# Fitting a minibinder to archaeal NusA

How can a small helical protein grip a surface that mixes flexible, charged side chains with patches offering little but backbone? This site on NusA, a probable transcription termination protein from Archaea, posed that problem. Its arginines, lysines and glutamates lay among glycines, prolines and aliphatic residues, and any polar group buried against it would need a partner to replace the water it lost.

Target sequence: MVKIGNDELKCIASFEELTGAAVEDCMLEENSFTFLVRKGDLGKAIGKGGQTIQRVRQQFGKNIRVVENAEEIEKFAANLFAPVNVFEVKVQEKDGKKHVTVVVNEKDRGPAIGRDGEKVKMARAMLERRFGAELKLASRSER

Starting binder, 65 residues: MSEEEEEEREFAEELIEEIEEFLEEEKLSPEMEEEMRREIREYREEGGNKNAIYFAYQIVKYMKQ

The predicted pose of the binder on its target:
Amino acid sequence: MVKIGNDELKCIASFEELTGAAVEDCMLEENSFTFLVRKGDLGKAIGKGGQTIQRVRQQFGKNIRVVENAEEIEKFAANLFAPVNVFEVKVQEKDGKKHVTVVVNEKDRGPAIGRDGEKVKMARAMLERRFGAELKLASRSER
Amino acid sequence: MSEEEEEEREFAEELIEEIEEFLEEEKLSPEMEEEMRREIREYREEGGNKNAIYFAYQIVKYMKQ
């Protein structure tokens, strides 16, 4: 069971009240709040014309990331890096622990890492909490 | 500017092009269109918040499916 602190519980409750989307995890960072919503609930979070998620941004006064949950680890890992295009997700298992490598094009490495590593840190934390897996980011050359 | 900052700027501009194409379809509320145009303008003029561009793109991407 994922352990969620009091501040996260308050933010989850507020998000769910505003959107009607079910939140399965969240991560509160200095400049960004990330909400993991139930598979199928992304539309409730966004709302008609984006109006619902804009209200969420206004309510929290933070950059808001919404990640749609997935049952398959490969899809989940790719969802963490949107809008960056993920070329490939490799999964290796050793001693009962999954090691996930997300491959992006070299030109997209900066966006995938994010300023001060914020995106890859968020992705690593959420993957560990959801699947108990380790995350690596790799890039490939493009021509 | 660092190589990583240049890569993020180039990526954000690619997203902005797609957002601007979608805005021309007039499928968003007037309030949302105004907000997205303001965020794009601020990004270009002052090196604004790339996360605001990513936020706008997530809405656009969802609405295009």

All structures and outcomes described here came from computation, and none was measured at the bench.

The binder began with three helices. Helix 1 lay against target Pro83, Val84 and the stretch from Lys107 to Arg115. Helix 2 faced target Gly50, Gln54 and Arg57, while helix 3 reached from target Leu42 and Ile46 across to Pro83. Each step made substitutions in the best design so far, the incumbent, and was judged against it.

## Step 1: A52E

The binder carrying A52E was predicted to bind far more weakly than the incumbent. Ala52, in helix 3, had only grazed target Arg57. A glutamate might seem a natural partner for that arginine, but the variant could not be placed reliably on the target. Perhaps the position had too little room for a long, charged side chain. The substitution was discarded.

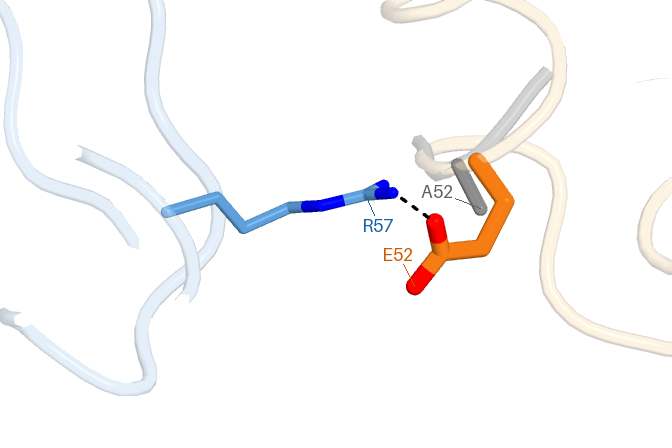
A52E beside target Arg57, with the old side chain in gray, the new one in orange and target residues in blue. In every panel, a dashed line is a polar contact in that particular model; the discussion ignores those that don't recur across predictions.

## Step 2: E8F and E35R

The computed effect of E8F with E35R on binding was strongly detrimental. Binder Glu8 had rested on target Gly110 and Pro111 and hydrogen-bonded to the backbone of Arg115, while binder Glu35 had formed a salt bridge with target Arg57. Phenylalanine could not make that hydrogen bond, and Arg35 would bring like charges together. No trustworthy complex emerged, and the pair was dropped without showing which mattered more.

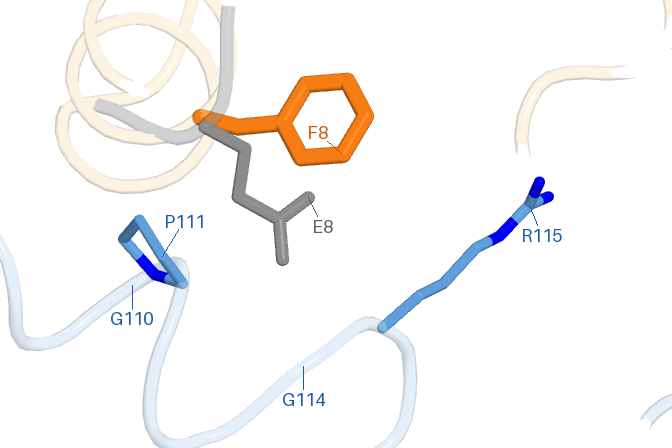
E8F near target Gly110, Pro111, Gly114 and Arg115, with the variant laid onto the earlier design's pose.

## Step 3: F11L

With F11L, the modelled interface was far poorer than the incumbent's. Phe11, in helix 1, had covered target Pro83, Val84 and Pro111, and with leucine the binding arrangement became uncertain. Aromatic faces stack well against proline rings, so a smaller, branched side chain probably could not span this patch. Phe11 stayed.

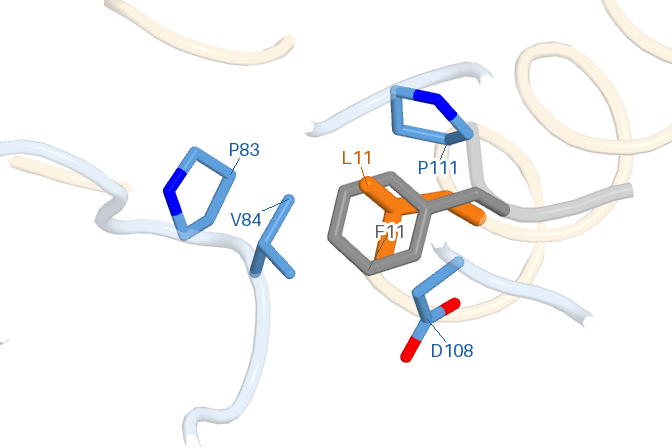
F11L with target Pro83, Val84, Asp108 and Pro111.

## Step 4: F55W and M63V

The variant with F55W and M63V fell far below the incumbent in predicted binding. In helix 3, Phe55 had nestled against target Ile53, Arg57 and Ile64, and Met63 had reached target Gly49. Tryptophan may have been too bulky, or valine too short and ill suited to a helix. With no dependable complex to inspect, the cause remained open, and neither was kept.

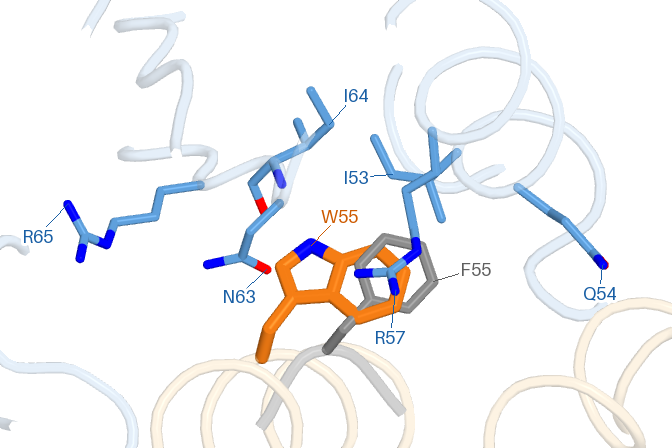
F55W among target Ile53, Gln54, Arg57, Asn63, Ile64 and Arg65.

## Step 5: L28Q

The predicted effect of L28Q was detrimental. Leu28, in the loop after helix 1, had lain against target Gly49, whereas glutamine found no lasting contact. The salt bridge from binder Glu35 to target Arg57 also disappeared. A polar side chain may have preferred solvent and loosened this corner of the binder, so Leu28 remained.

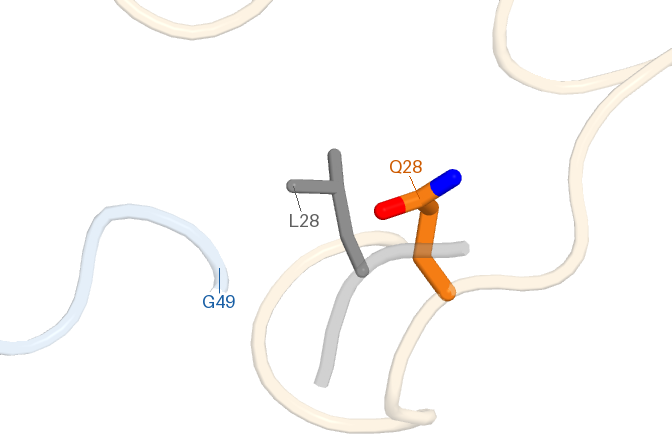
L28Q beside target Gly49.

## Step 6: L15Y and L28T

With L15Y and L28T, binding was expected to be far weaker. Binder Leu15, in helix 1, had touched target Pro83, and binder Leu28 had touched target Gly49. The variant had no well-defined position on the target and was set aside. Added bulk at 15, lost hydrophobic surface at 28, or both could have been responsible.

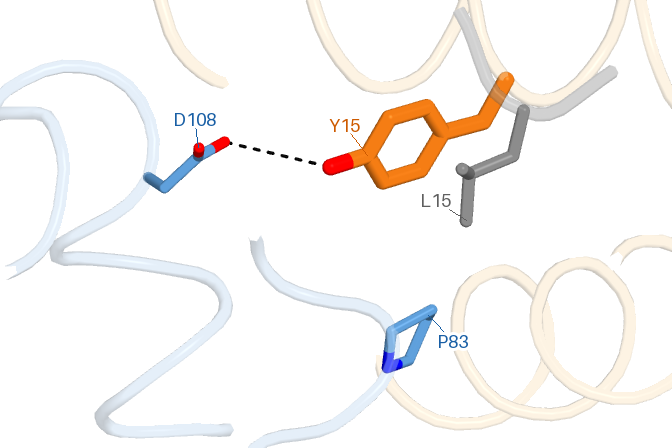
L15Y near target Pro83 and Asp108.

## Step 7: L15W

The binder carrying L15W also fell far short of the incumbent in modelled binding. Exchanging the leucine beside target Pro83 for tryptophan was enough to leave the complex without a reliable geometry. Both aromatic variants were consistent with limited room here, although only this one isolated the position. Leu15 was retained.

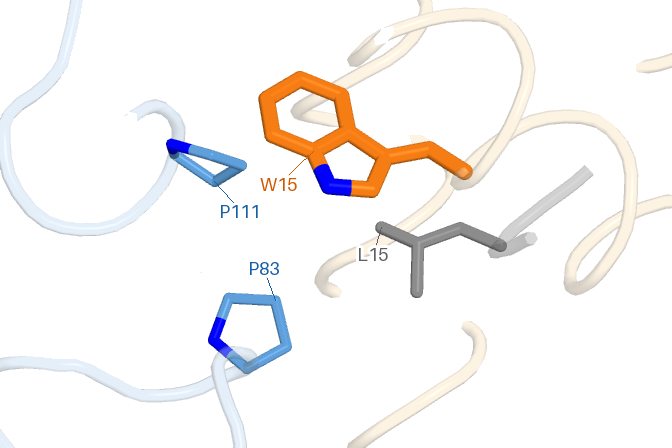
L15W near target Pro83 and Pro111.

## Step 8: E8N

The effect of E8N on predicted binding was unfavorable. Asparagine kept the contact with target Pro111 but lost both the packing on Gly110 and the hydrogen bond to the Arg115 backbone. Being one methylene shorter than glutamate, it probably lacked the reach. The incumbent kept Glu8.

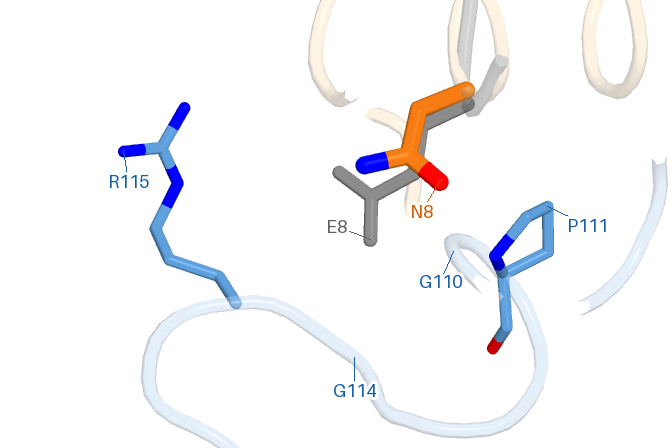
E8N with target Gly110, Pro111, Gly114 and Arg115.

## Step 9: M32V

With M32V, the computed interface was better than the incumbent's. Met32, in helix 2, had touched target Gly50 and Gln54, and valine added Gln51. Nearby, binder Ser29 gained a backbone-to-backbone hydrogen bond with target Gly49 and packed against Gln51. Binder Gln58 gained packing on target Val66, while binder Leu28 and Ile59 lost their contacts with target Gly49 and Gly50, respectively.

Glycine leaves the main chain exposed, and a compact side chain plausibly let the two backbones approach. This variant became the incumbent.

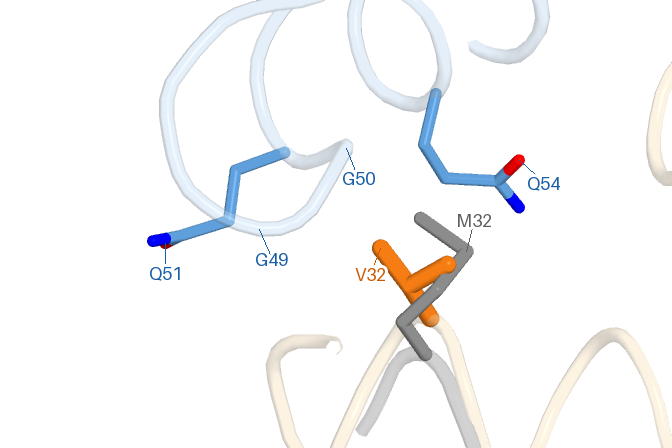
M32V against target Gly49, Gly50, Gln51 and Gln54.

## Step 10: A52G

The binder carrying A52G roughly matched the incumbent in predicted binding. Glycine, like alanine, scarcely met target Arg57. Taken with A52E, this suggested that the methyl group contributed little and that the position mainly needed to stay small. Ala52 stayed.

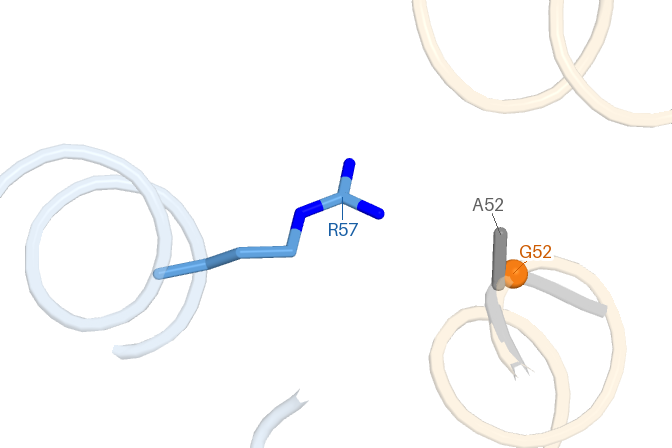
A52G beside target Arg57.

## Step 11: E39D

The modelled effect of E39D on binding was favorable. This helix 2 position formed a salt bridge with target Arg57 both before and after. Elsewhere, binder Glu8 gained contact with target Gly114, and binder Gln58 lost its packing on target Val66. Aspartate has fewer rotatable bonds to immobilize, which may have helped, but the contacts gave no clear explanation. Asp39 was carried forward.

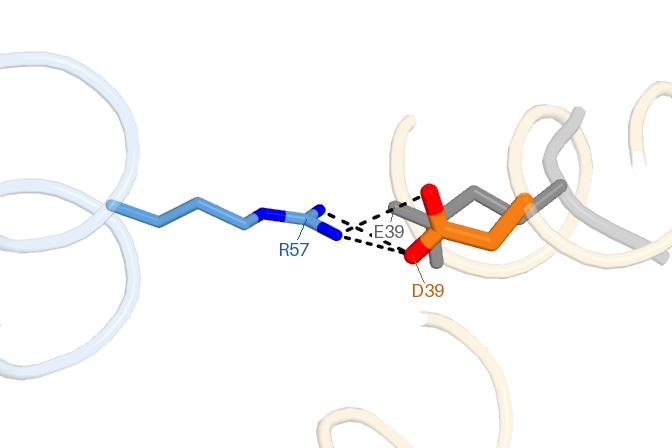
E39D with target Arg57.

## Step 12: F11W and I59V

With F11W and I59V, the predicted interface was far worse. Binder Trp11 touched the same target residues as phenylalanine had: Pro83, Val84 and Pro111. In helix 3, Ile59 had met target Ile46 and Ile53, but valine reached only Ile46. Binder Tyr62 gained a hydrogen bond to the target Gly43 backbone, while binder Glu4, Glu8 and Glu35 each lost a contact.

The larger ring may have displaced helix 1, or valine may have left a gap. The two could not be separated, and both were rejected.

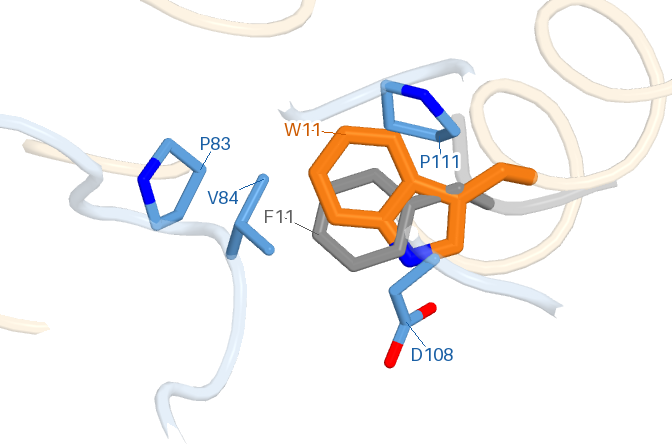
F11W with target Pro83, Val84, Asp108 and Pro111.

## Step 13: E8W

The binder carrying E8W was predicted to underperform the incumbent. Tryptophan touched target Gly110, Pro111, Gly114 and Arg115, and hydrogen-bonded to the backbone of Gly110 instead of Arg115. Broader contact thus brought no benefit, possibly because a rigid ring fitted this stretch of backbone less well than a slender polar chain. Glu8 remained.

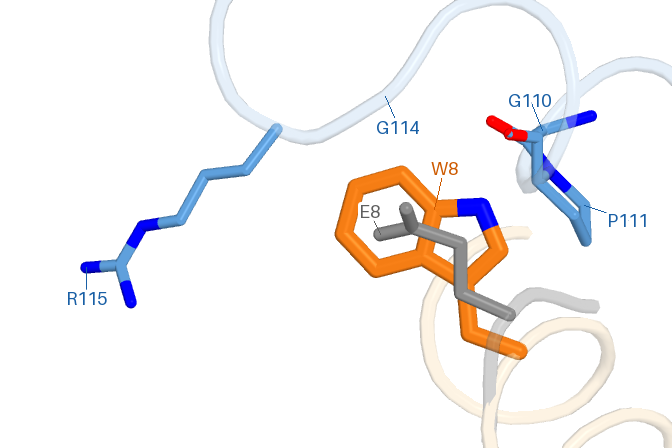
E8W against target Gly110, Pro111, Gly114 and Arg115.

## Step 14: E4L and E7Q

The combined effect of E4L and E7Q on computed binding was favorable. In helix 1, Leu4 gave up glutamate's salt bridge with target Arg109, packing against that residue and Gly110. Gln7 kept a hydrogen bond to the target Gly110 backbone, added one to the Glu106 backbone and touched Lys107. Binder Glu8 lost contact with target Gly114.

Leucine can lie along an arginine's hydrocarbon stem, and an amide can donate hydrogen bonds to backbone carbonyls, which a carboxylate cannot. Either might explain the gain, and both entered the incumbent.

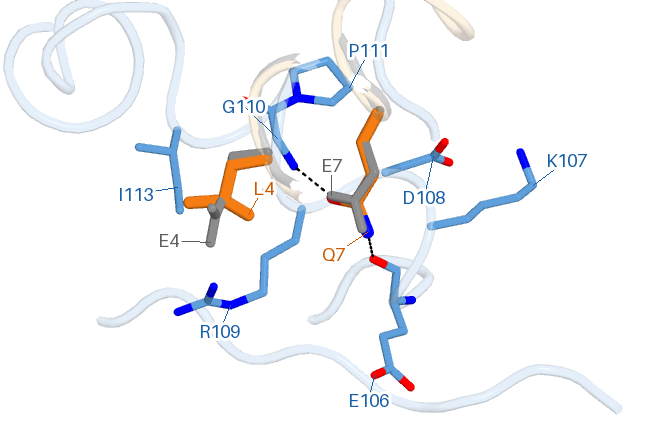
E7Q and E4L along target Glu106, Lys107, Asp108, Arg109, Gly110, Pro111 and Ile113.

## Step 15: E35N

With E35N, the modelled interface was about as good as the incumbent's. Binder Glu35 had touched target Gln54 and paired with Arg57. Asparagine lost the salt bridge but kept the Gln54 contact and added a hydrogen bond to it. One polar interaction apparently compensated for another, and Glu35 stayed.

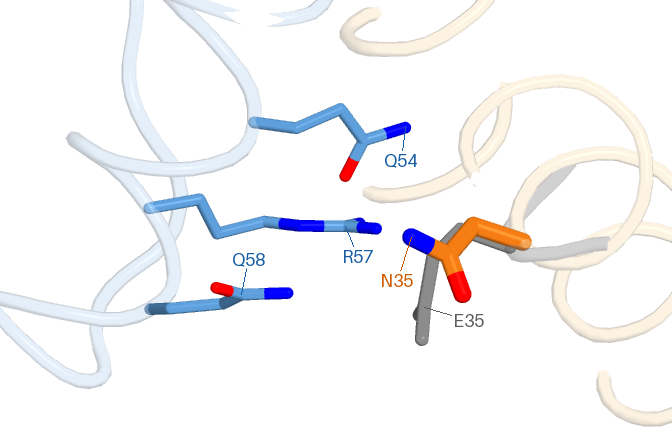
E35N with target Gln54, Arg57 and Gln58.

## Step 16: E8Q

The binder carrying E8Q was predicted to bind about as well as the incumbent. By now Glu8 touched only target Pro111. Glutamine added packing on Gly110 and hydrogen bonds to the Gly110 and Gly114 backbones, without a clear benefit. Across the variants at this position, glutamate's length and shape seemed to matter more than its charge. E8Q was not adopted.

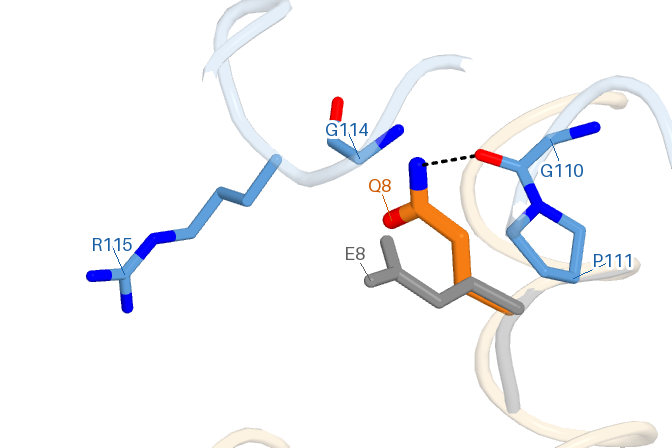
E8Q with target Gly110, Pro111, Gly114 and Arg115.

## Step 17: N51I

The predicted effect of N51I was roughly neutral. Asn51, in helix 3, had touched target Asn63 and hydrogen-bonded to Glu118. Isoleucine kept the first contact and traded the second for packing on target Arg65. Among other shifts, binder Asn49 gained a hydrogen bond to target Asn63, and binder Gln58 lost one to the target Ile64 backbone. Gains and losses appeared to cancel, so Asn51 remained.

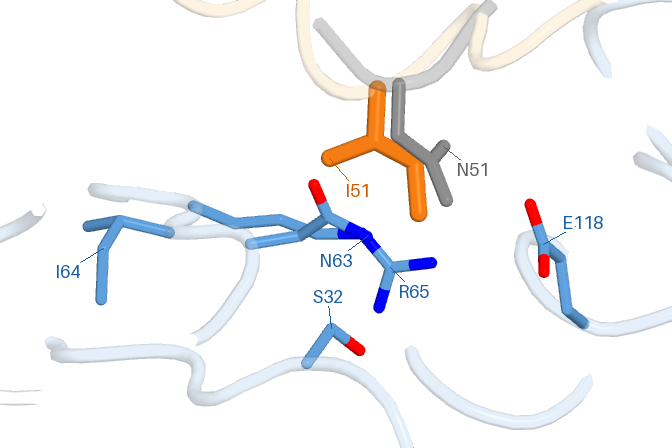
N51I among target Ser32, Asn63, Ile64, Arg65 and Glu118.

## Step 18: Q7R

With Q7R, binding was expected to be weaker. Binder Arg7 still touched target Lys107 but lost glutamine's hydrogen bonds to the Glu106 and Gly110 backbones. Binder Leu4 also lost contact with target Arg109. Gains elsewhere, including a salt bridge from binder Glu14 to target Lys107, did not compensate. Arginine was probably too long for those backbone bonds, and it brought positive charge to an already basic stretch. Gln7 was kept.

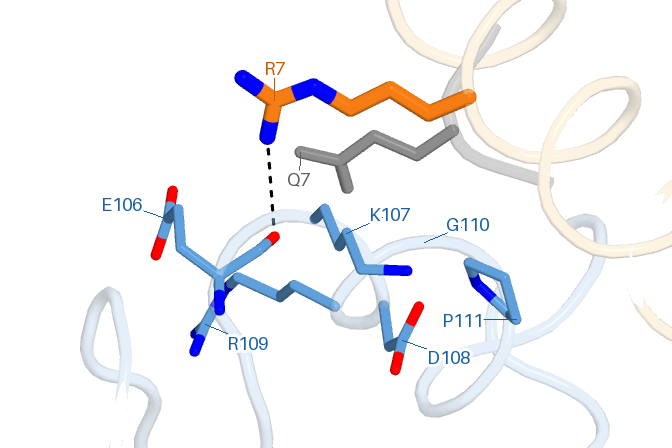
Q7R beside target Glu106, Lys107, Asp108, Arg109, Gly110 and Pro111.

## Step 19: Y54E

The binder carrying Y54E outperformed the incumbent in predicted binding. Tyr54, in helix 3, had merely brushed target Pro83 and Pro111. Glutamate packed on Pro83 and formed a salt bridge with target Lys119, plausibly putting both its methylenes and its charge to use.

The backbone of binder Gly47 gained a hydrogen bond to target Arg115, and binder Leu15 and Leu28 regained their contacts. Binder Glu8 lost its packing on target Pro111, and binder Gln58 its bond to the target Ile64 backbone. This variant became the incumbent.

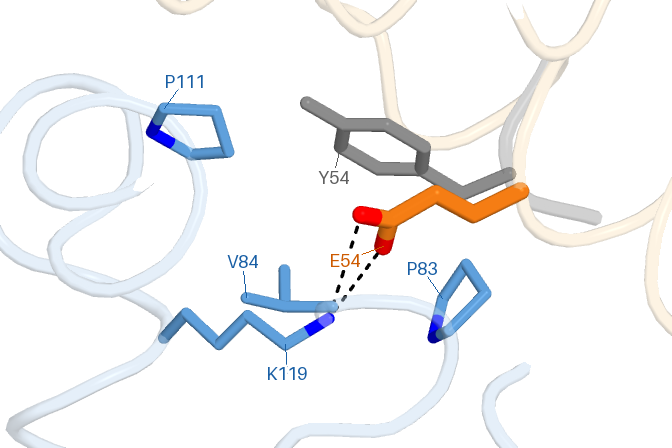
Y54E with target Pro83, Val84, Pro111 and Lys119.

## The resulting design

The best design overall carried E4L, E7Q, M32V, E39D and Y54E. It was predicted to bind far better than the starting binder, with a confidently modelled interface.

Final sequence: MSELEEQEREFAEELIEEIEEFLEEEKLSPEVEEEMRRDIREYREEGGNKNAIEFAYQIVKYMKQ

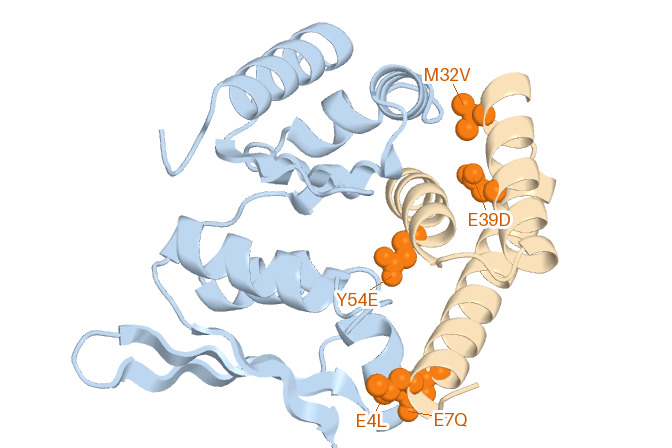
The whole final complex, with the target in pale blue, the binder in pale orange and side chains that differ from the start as orange spheres.

## What this target wants from a binder

The predictions favored closely sized hydrophobic side chains: binder Phe11 over target Pro83, Val84 and Pro111, Leu15 beside Pro83, and Leu28 and a compact Val32 at the target's Gly49–Gly50 loop. Binder Phe55, Ile59 and Tyr62 covered the surface around target Leu42, Ile46, Ile53 and Ile64, although none was tested alone.

Around this core, they favored polar groups with suitable reach. Binder Asp39 paired with target Arg57, and binder Glu54 with target Lys119. Binder Gln7, which arrived together with Leu4, hydrogen-bonded to the backbone at target Glu106 and Gly110. The binder tolerated glutamate or glutamine at 8, glutamate or asparagine at 35, asparagine or isoleucine at 51, and alanine or glycine at 52.

The predictions argued against leucine at binder position 11, tryptophan at 8 or 15, asparagine at 8, glutamine at 28, arginine at 7 and glutamate at 52. They favored fit over sheer size, and a charge only where it had both room and a partner within reach.